Student: The target is a bacterial SbsA Ig-like domain-containing protein: MTLIRKRRIWWEHVPEAASYVVYVSMDRDVFDPNRFAWEATPGVIFKPVTGKTELTIPDDWPEFPTESGTYHIGITSKDELENQSDPFVSSAQFKFRSPPPPLKGGIDSL

The starting binder is a nanobody: QVQLVESGGGLVQAGGSLRLSCAASGSISSFYALGWYRQAPGKQRELVAAIIWEGRIIYADSVKGRFTLSRDNAKNTVYLQMNSLKPEDTAVYYCNVKYAAEYWGQGTQVTVSS

Modelled complex:
């Protein structure tokens, strides 16, 4: 049995938002703000979110990939008229299968 | 877990038509996005046409007016009707679906001869 470590994606609530969309890719160049159709961009997965401002992986998104790597995350809000915001974009290193590194260590000259 | 099988490719003369089919092993009514992409030798894979869950259909500028994307939810099948084919449409065409993960078919070759 392989240990899968949980990760949390979160964002600040937007008062006008009726929902959010979370877009994820391992390719940082896919989040070009001039590209209008991230849903149709190869290598981008996404999840509409209503009623909350966070997702726990894998609990809330079991289809999320389990390959360790750098994930680029874009989060948009949508109002009741389906107008979508510009994205908040951030990157995170997800290591789902590796043990955590030691917290401290050093090398001394003796 | 979703398997996609493309069919309908082949060799056709310029100006001709082909209809590609993509049969999915799961319900396509649940997809967030579904569509067709193509890759010619030495080029990057590019969008041809996609349906987004909100009902929006997106076509590449190079195919607008010539290609039509549709779906049959009862048969779990996505179709691409390609009319007025040109040699520059020659590529391997891939079906793609997303609803929380991304799934690709193995591709079907379309060759348009002069």
């Amino acid at each position: 049995m392989t240990l899968i470590r949980k990760r949390r994606i979160w964002w600040e609530h937007v008062p006008e938002a009726a929902s959010y969309v979370v877009y994820v890719s391992m390719d940082r160049d896919v989040f070009d703000p001039n590209r209008f159709a991230w849903e149709a961009t190869p290598g981008v997965i996404f999840k509409p979110v209503t009623g909350k401002t966070e997702l726990t992986i894998p609990d809330d998104w079991p289809e999320f990939p389990t390959e360790s790597g750098t994930y680029h995350i874009g989060i948009t809000s949508k109002d009741e008229l389906e107008n979508q915001s510009d994205p908040f974009v951030s990157s995170a290193q997800f290591k789902f299968r590796s043990p955590p590194p030691p917290l401290k260590g050093g090398i001394d000259s003796l | 877990q979703v398997q996609l099988v493309e069919s309908g490719g082949g060799l056709v003369q310029a100006g001709g038509s082909l209809r590609l089919s993509c049969a999915a092993s799961g319900s396509i009514s649940s997809f967030y996005a579904l569509g067709w992409y193509r890759q010619a030798p030495g080029k990057q894979r590019e969008l041809v046409a996609a349906i987004i869950w909100e009902g929006r259909i997106i076509y590449a500028d190079s195919v607008k007016g010539r290609f039509t994307l549709s779906r049959d939810n009862a048969k779990n099948t996505v179709y691409l009707q390609m009319n007025s084919l040109k040699p520059e449409d020659t590529a391997v065409y891939y079906c793609n679906v997303k609803y929380a993960a991304e799934y690709w078919g193995q591709g079907t070759q379309v060759t348009v001869s002069s």

How does it sit on the target?

Tutor: All structures and binding effects here are computed, not measured. Numbering runs sequentially along each chain, without an antibody scheme.

The binder's Tyr32, Ala33, Trp53 and Lys98 gather around Phe46 on a target strand. Its framework residues Tyr37, Leu47 and Trp104 cover target Ala40 and Pro42. From CDR3, Lys98 and Glu102 hydrogen-bond to the target's backbone, while Arg56 in CDR2 pairs with target Glu39.

Student: Binder Ala33, in CDR1, rests against target Phe46. Does Ala33→Lys help or hurt?

Tutor: It is predicted to hurt badly. No reliable binding pose emerges, perhaps because a long, charged side chain is hard to bury beside that ring.

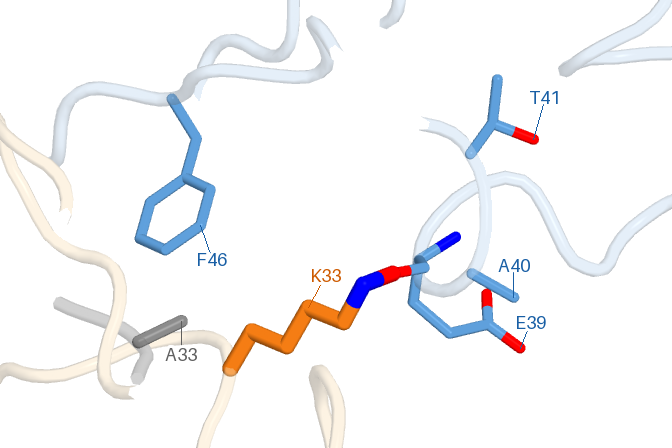
Ala33→Lys, with the old side chain gray, the new one orange, and target Glu39, Ala40, Thr41 and Phe46 blue. Only one of the repeated predictions is pictured each time, with dashes for its possible hydrogen bonds; the text counts only contacts that most of the models share.

Student: In CDR3, Ala101 touches target Glu63. Does Ala101→Val make a weaker binder?

Tutor: Yes, a weaker one in the model. Valine still meets Glu63, so its branching apparently adds bulk without finding another partner.

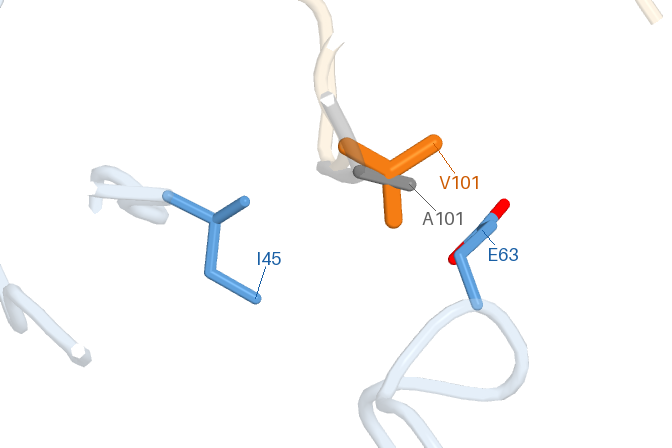
Ala101→Val beside target Ile45 and Glu63.

Student: Binder Tyr32 lies against target Phe46 and Pro48, and binder Arg56 forms a salt bridge with target Glu39. Could Tyr32→Trp + Arg56→Gly cost some grip?

Tutor: No, the predicted grip stays about the same. Tryptophan keeps both contacts and adds target Lys47, while glycine gives up the bridge. The effects may cancel, or both may be small.

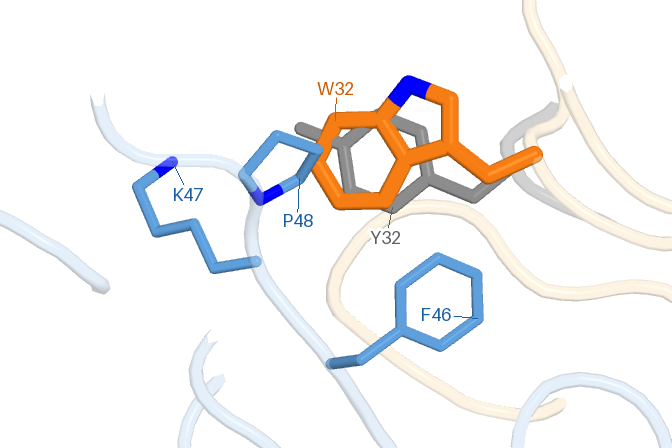
Tyr32→Trp with target Phe46, Lys47 and Pro48.

Student: Binder Glu102 hydrogen-bonds to the backbone of target Gly43. Would passing over Glu102→Tyr mean missing a better binder?

Tutor: No, predicted binding declines sharply, and the model finds no convincing pose. A bulky ring probably cannot replace the carboxylate against this target loop.

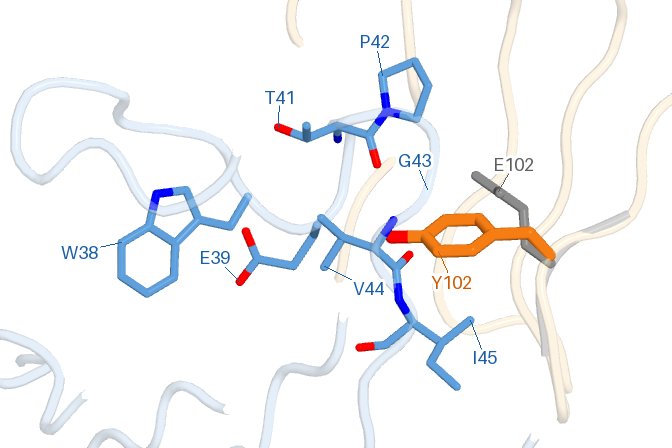
Glu102→Tyr laid onto the earlier pose, near target Pro42, Gly43 and Val44.

Student: Binder Leu34 has no stable target contact, and Ala101 touches target Glu63. Characterise the outcome of Leu34→Val + Ala101→Val.

Tutor: Impaired binding is predicted, with an uncertain pose. Ala101→Val already hurts alone, so the part played by Leu34→Val is unclear.

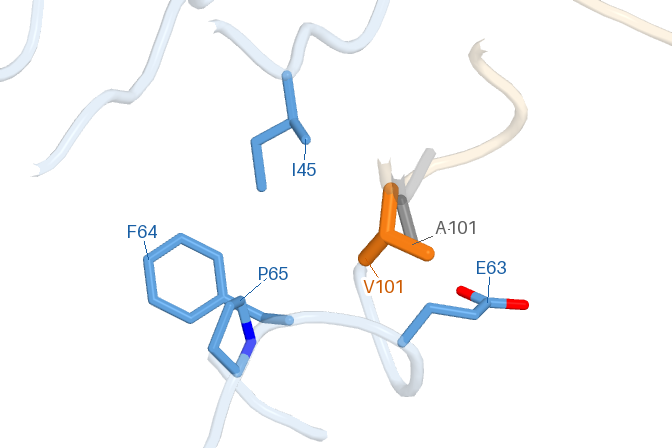
Ala101→Val with target Ile45, Glu63, Phe64 and Pro65.

Student: Back to binder Ala33, against target Phe46. Does Ala33→Ile help or hurt?

Tutor: It helps in the prediction, and this variant becomes the baseline. Isoleucine reaches target Glu39 as well as Phe46, plausibly filling space that alanine leaves empty. Nearby, binder Trp53 gains a hydrogen bond to target Tyr23, although binder Tyr32 loses its packing.

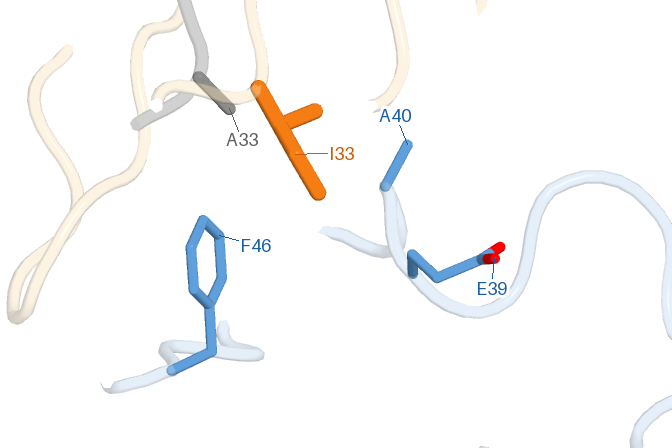
Ala33→Ile among target Glu39, Ala40 and Phe46.

Student: In this baseline, Tyr99 of CDR3 leans on target Phe46 and Pro48. Does Tyr99→Gly make binding weaker?

Tutor: Not weaker; it is predicted to be stronger, so the edit joins the baseline. Gly99 makes a backbone-to-backbone hydrogen bond with target Phe46, and binder Tyr32 regains its packing. Removing the ring probably lets the loop settle against the target strand.

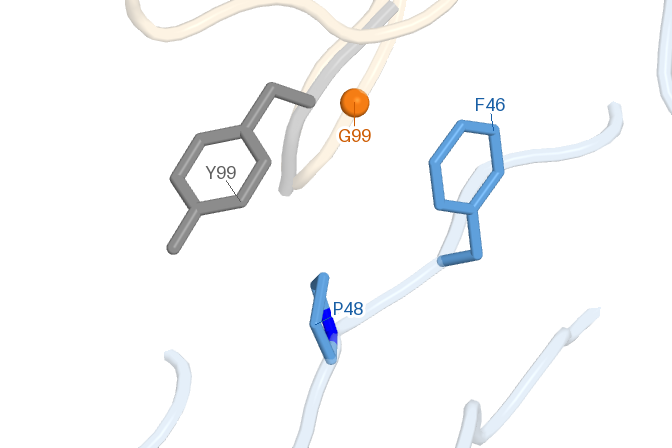
Tyr99→Gly beside target Phe46 and Pro48.

Student: With Gly99 bonded to that strand, could Gly99→Phe cost the binder some grip?

Tutor: Yes, the modelled grip loosens. Phenylalanine touches target Pro48 but loses the hydrogen bond, suggesting that its ring holds the backbones apart.

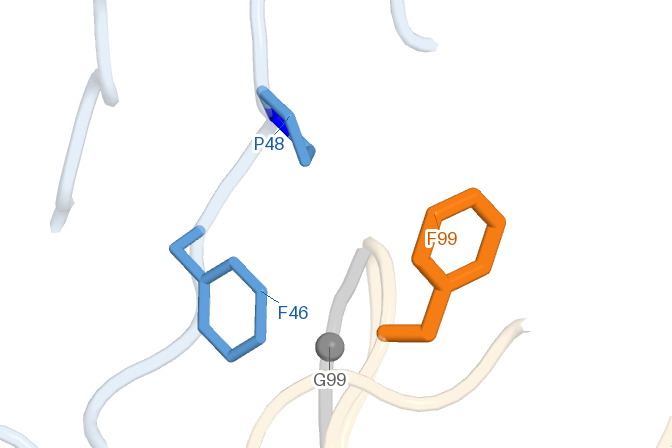
Gly99→Phe beside target Phe46 and Pro48.

Student: Binder Ala101 still meets target Glu63. If I skip Ala101→Met, do I miss a better binder?

Tutor: No, computed binding declines. Like valine, methionine only retains the Glu63 contact. More hydrophobic bulk seems to offer little beside an acidic residue.

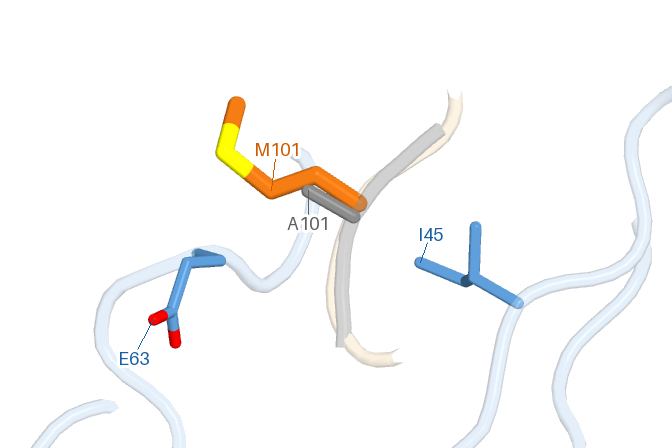
Ala101→Met near target Ile45 and Glu63.

Student: How would you characterise Gly99→Ser, at the glycine bonded to target Phe46?

Tutor: Binding is expected to be impaired. Serine keeps the backbone bond and even adds packing against Phe46, so the contacts don't explain the loss. The loop may need a shape that glycine adopts more easily.

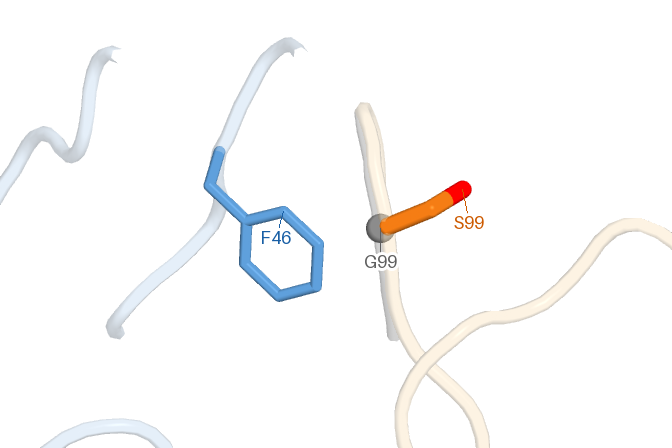
Gly99→Ser next to target Phe46.

Student: Binder Tyr32 contacts target Phe46 and Pro48, while Glu102 touches target Pro42 and bonds to Gly43. Does Tyr32→His + Glu102→Ile help or hurt?

Tutor: It hurts predicted binding greatly. Histidine keeps tyrosine's partners, while isoleucine rests on target Gly43 and Ile45 without the hydrogen bond. That missing bond is a plausible cause, though neither edit is tested alone.

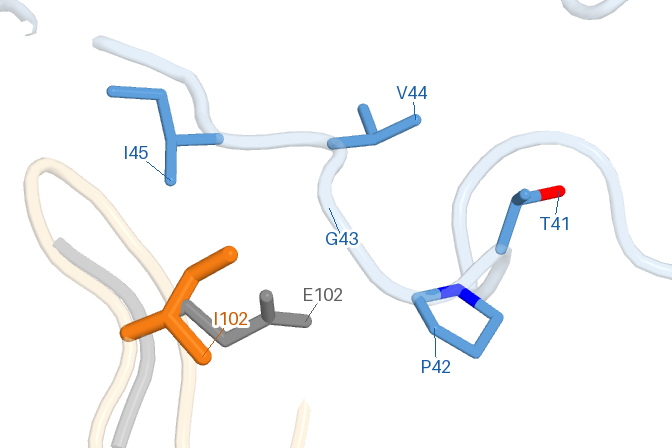
Glu102→Ile along target residues Thr41 to Ile45.

Student: Binder Ser30 makes no lasting contact, and Ile52 in CDR2 only grazes target Ala40. Might Ser30→Asp + Ile52→Lys make a weaker binder?

Tutor: No, a stronger one by prediction, and both edits enter the baseline. Lys52 forms a salt bridge with target Glu39, while Asp30 finds no steady partner. Binder Phe31 takes over from Tyr32 on target Phe46 and Pro48, and from Trp53 on target Val21. The charge pairing may drive the gain, but the two edits cannot be separated.

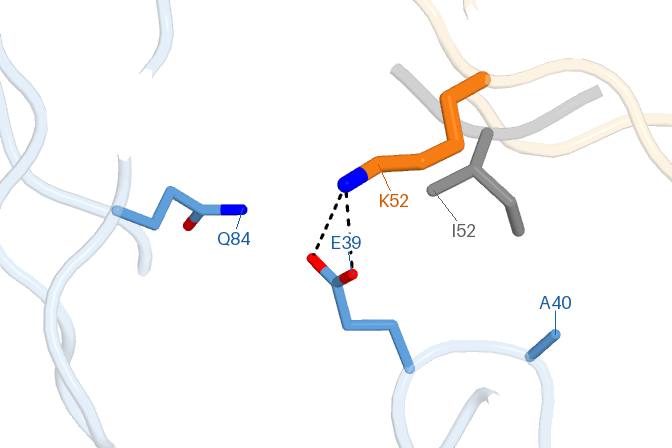
Ile52→Lys with target Glu39, Ala40 and Gln84.

Student: Could Ala101→Gly, which removes the methyl group beside target Glu63, loosen the grip?

Tutor: No, the computed grip is about as before, and the baseline keeps alanine. Glycine merely brushes target Ile45 and Glu63, so the methyl probably contributes little.

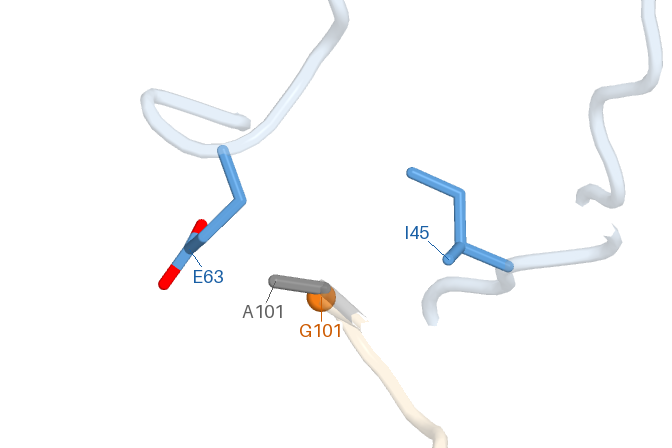
Ala101→Gly near target Ile45 and Glu63.

Student: Binder Gly99 still bonds to target Phe46. Would leaving out Gly99→Leu mean missing a better binder?

Tutor: No, predicted binding falls steeply. Leucine keeps the bond and contacts target Phe46 and Pro48, but binder Phe31 loses its hold there as Tyr32 returns. Leucine may be competing for occupied space.

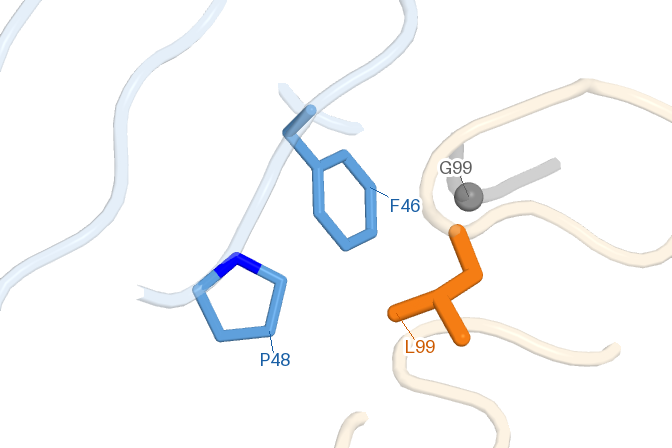
Gly99→Leu beside target Phe46 and Pro48.

Student: Binder Glu102 sits on target Pro42 and bonds to Gly43. Characterise the outcome of Glu102→Trp.

Tutor: Severely impaired binding in the model, with no dependable pose. As with tyrosine, the likely problem is swapping a compact hydrogen-bond acceptor for a large ring.

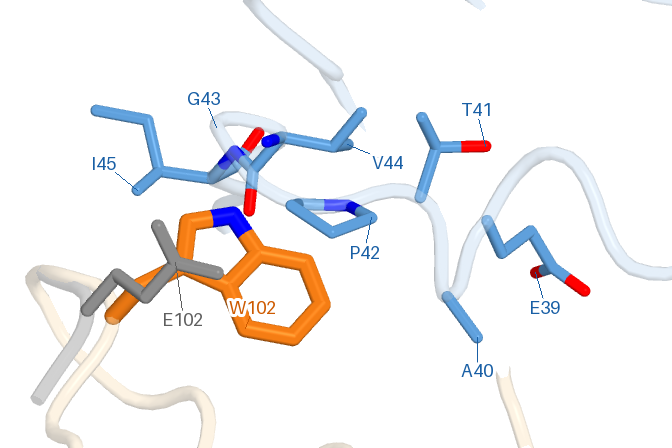
Glu102→Trp laid onto the earlier pose, near target Pro42, Gly43 and Val44.

Student: Binder Arg56 now just skims target Leu81, Glu82 and Asn83, and Gly99 has its bond to target Phe46. Does Arg56→Lys + Gly99→Tyr help or hurt?

Tutor: It is expected to hurt a great deal. Lys56 has no stable contact, and Tyr99 loses the bond, hardly reaching Phe46. Restoring tyrosine undoes an earlier gain, though lysine may share the blame.

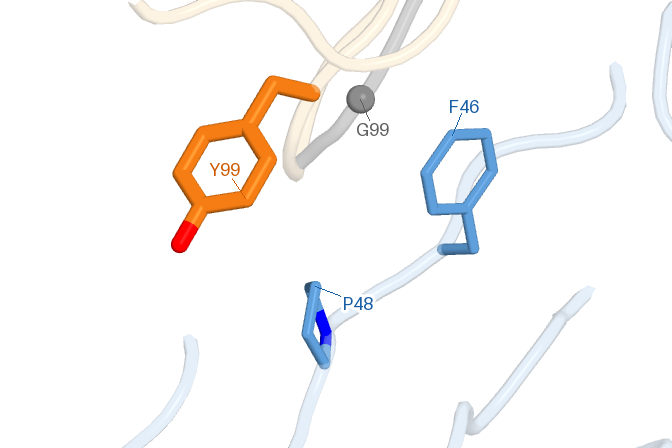
Gly99→Tyr beside target Phe46 and Pro48.

Student: Does Gly99→Glu, at the same backbone contact with target Phe46, make a weaker binder?

Tutor: Yes, far weaker in the prediction. The hydrogen bond survives, so contacts alone don't account for it. Losing glycine's flexibility and placing a charge near a hydrophobic patch could both be costly.

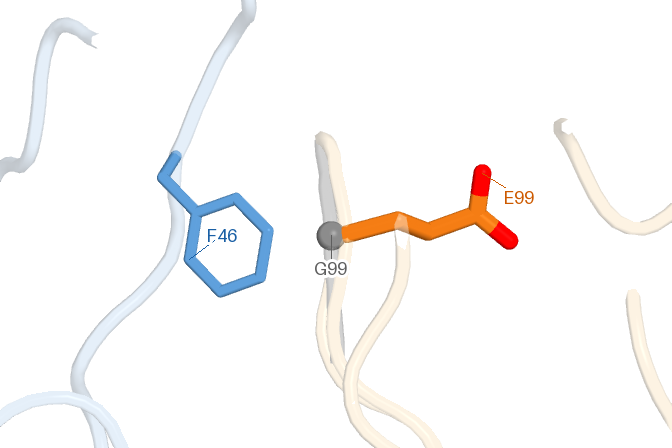
Gly99→Glu next to target Phe46.

Student: Binder Ile33 nestles among target Glu39, Ala40 and Phe46. Could Ile33→Arg cost some grip?

Tutor: Yes, much of the predicted grip goes, and no trustworthy pose remains. As with lysine, a long cation seems ill suited to this site, despite the nearby acid.

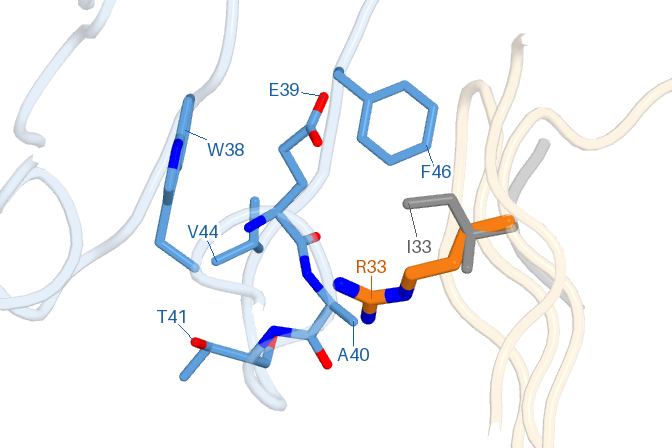
Ile33→Arg laid onto the earlier pose, near target Glu39, Ala40 and Phe46.

Student: Gly99→Trp also replaces the glycine bonded to target Phe46. Would I miss a better binder by omitting it?

Tutor: No, modelled binding declines sharply. Tryptophan loses the backbone bond and scarcely meets Phe46, consistent with there being little room for a side chain.

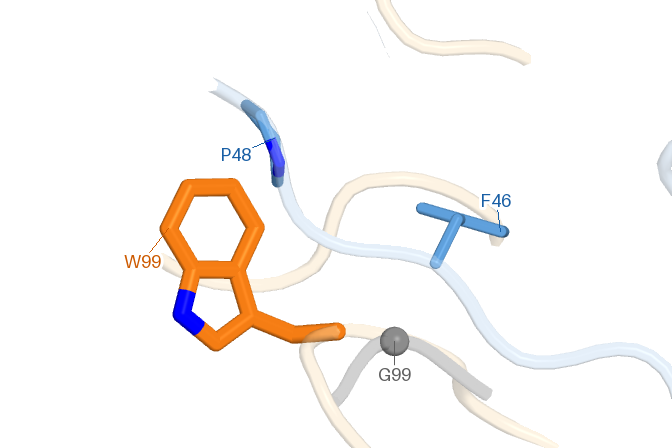
Gly99→Trp beside target Phe46 and Pro48.

Student: Which design comes out best overall?

Tutor: The one carrying Ser30→Asp + Ala33→Ile + Ile52→Lys + Tyr99→Gly. It has a confidently modelled interface and is predicted to bind far better than the start: QVQLVESGGGLVQAGGSLRLSCAASGSISDFYILGWYRQAPGKQRELVAAIKWEGRIIYADSVKGRFTLSRDNAKNTVYLQMNSLKPEDTAVYYCNVKGAAEYWGQGTQVTVSS

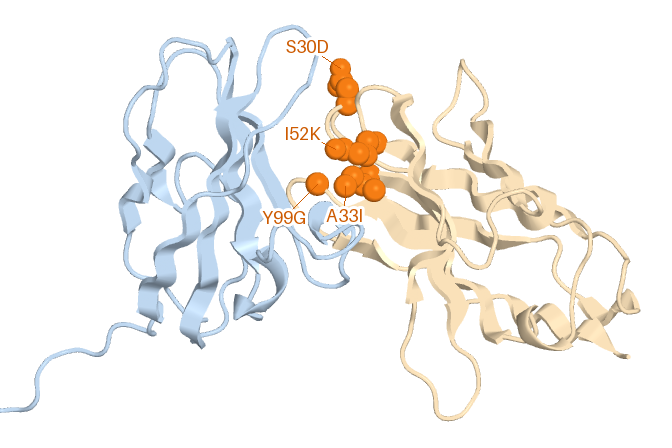
The final complex, with the target pale blue, the binder pale orange, and side chains that differ from the start as orange spheres.

Student: So what does this target want from a binder?

Tutor: The predictions favor hydrophobic cover for target Phe46, supplied by binder Phe31, Ile33 and Trp53, with backbone hydrogen bonds to that same residue from binder Gly99 and Ala100. They favor keeping Glu102 bonded to target Gly43, and a small residue at binder position 101. Lys52 opposite target Glu39 also looks useful, though it is only seen together with Asp30. Binder Tyr37, Leu47, Lys98 and Trp104 complete the interface around target Ala40 and Pro42, but no variant tests them.

On the binder, the predictions argue against long positive side chains at 33, bulk at 101, and hydrophobic or aromatic replacements at 102. At 99, every side chain tried fares worse than glycine, even when it adds a contact.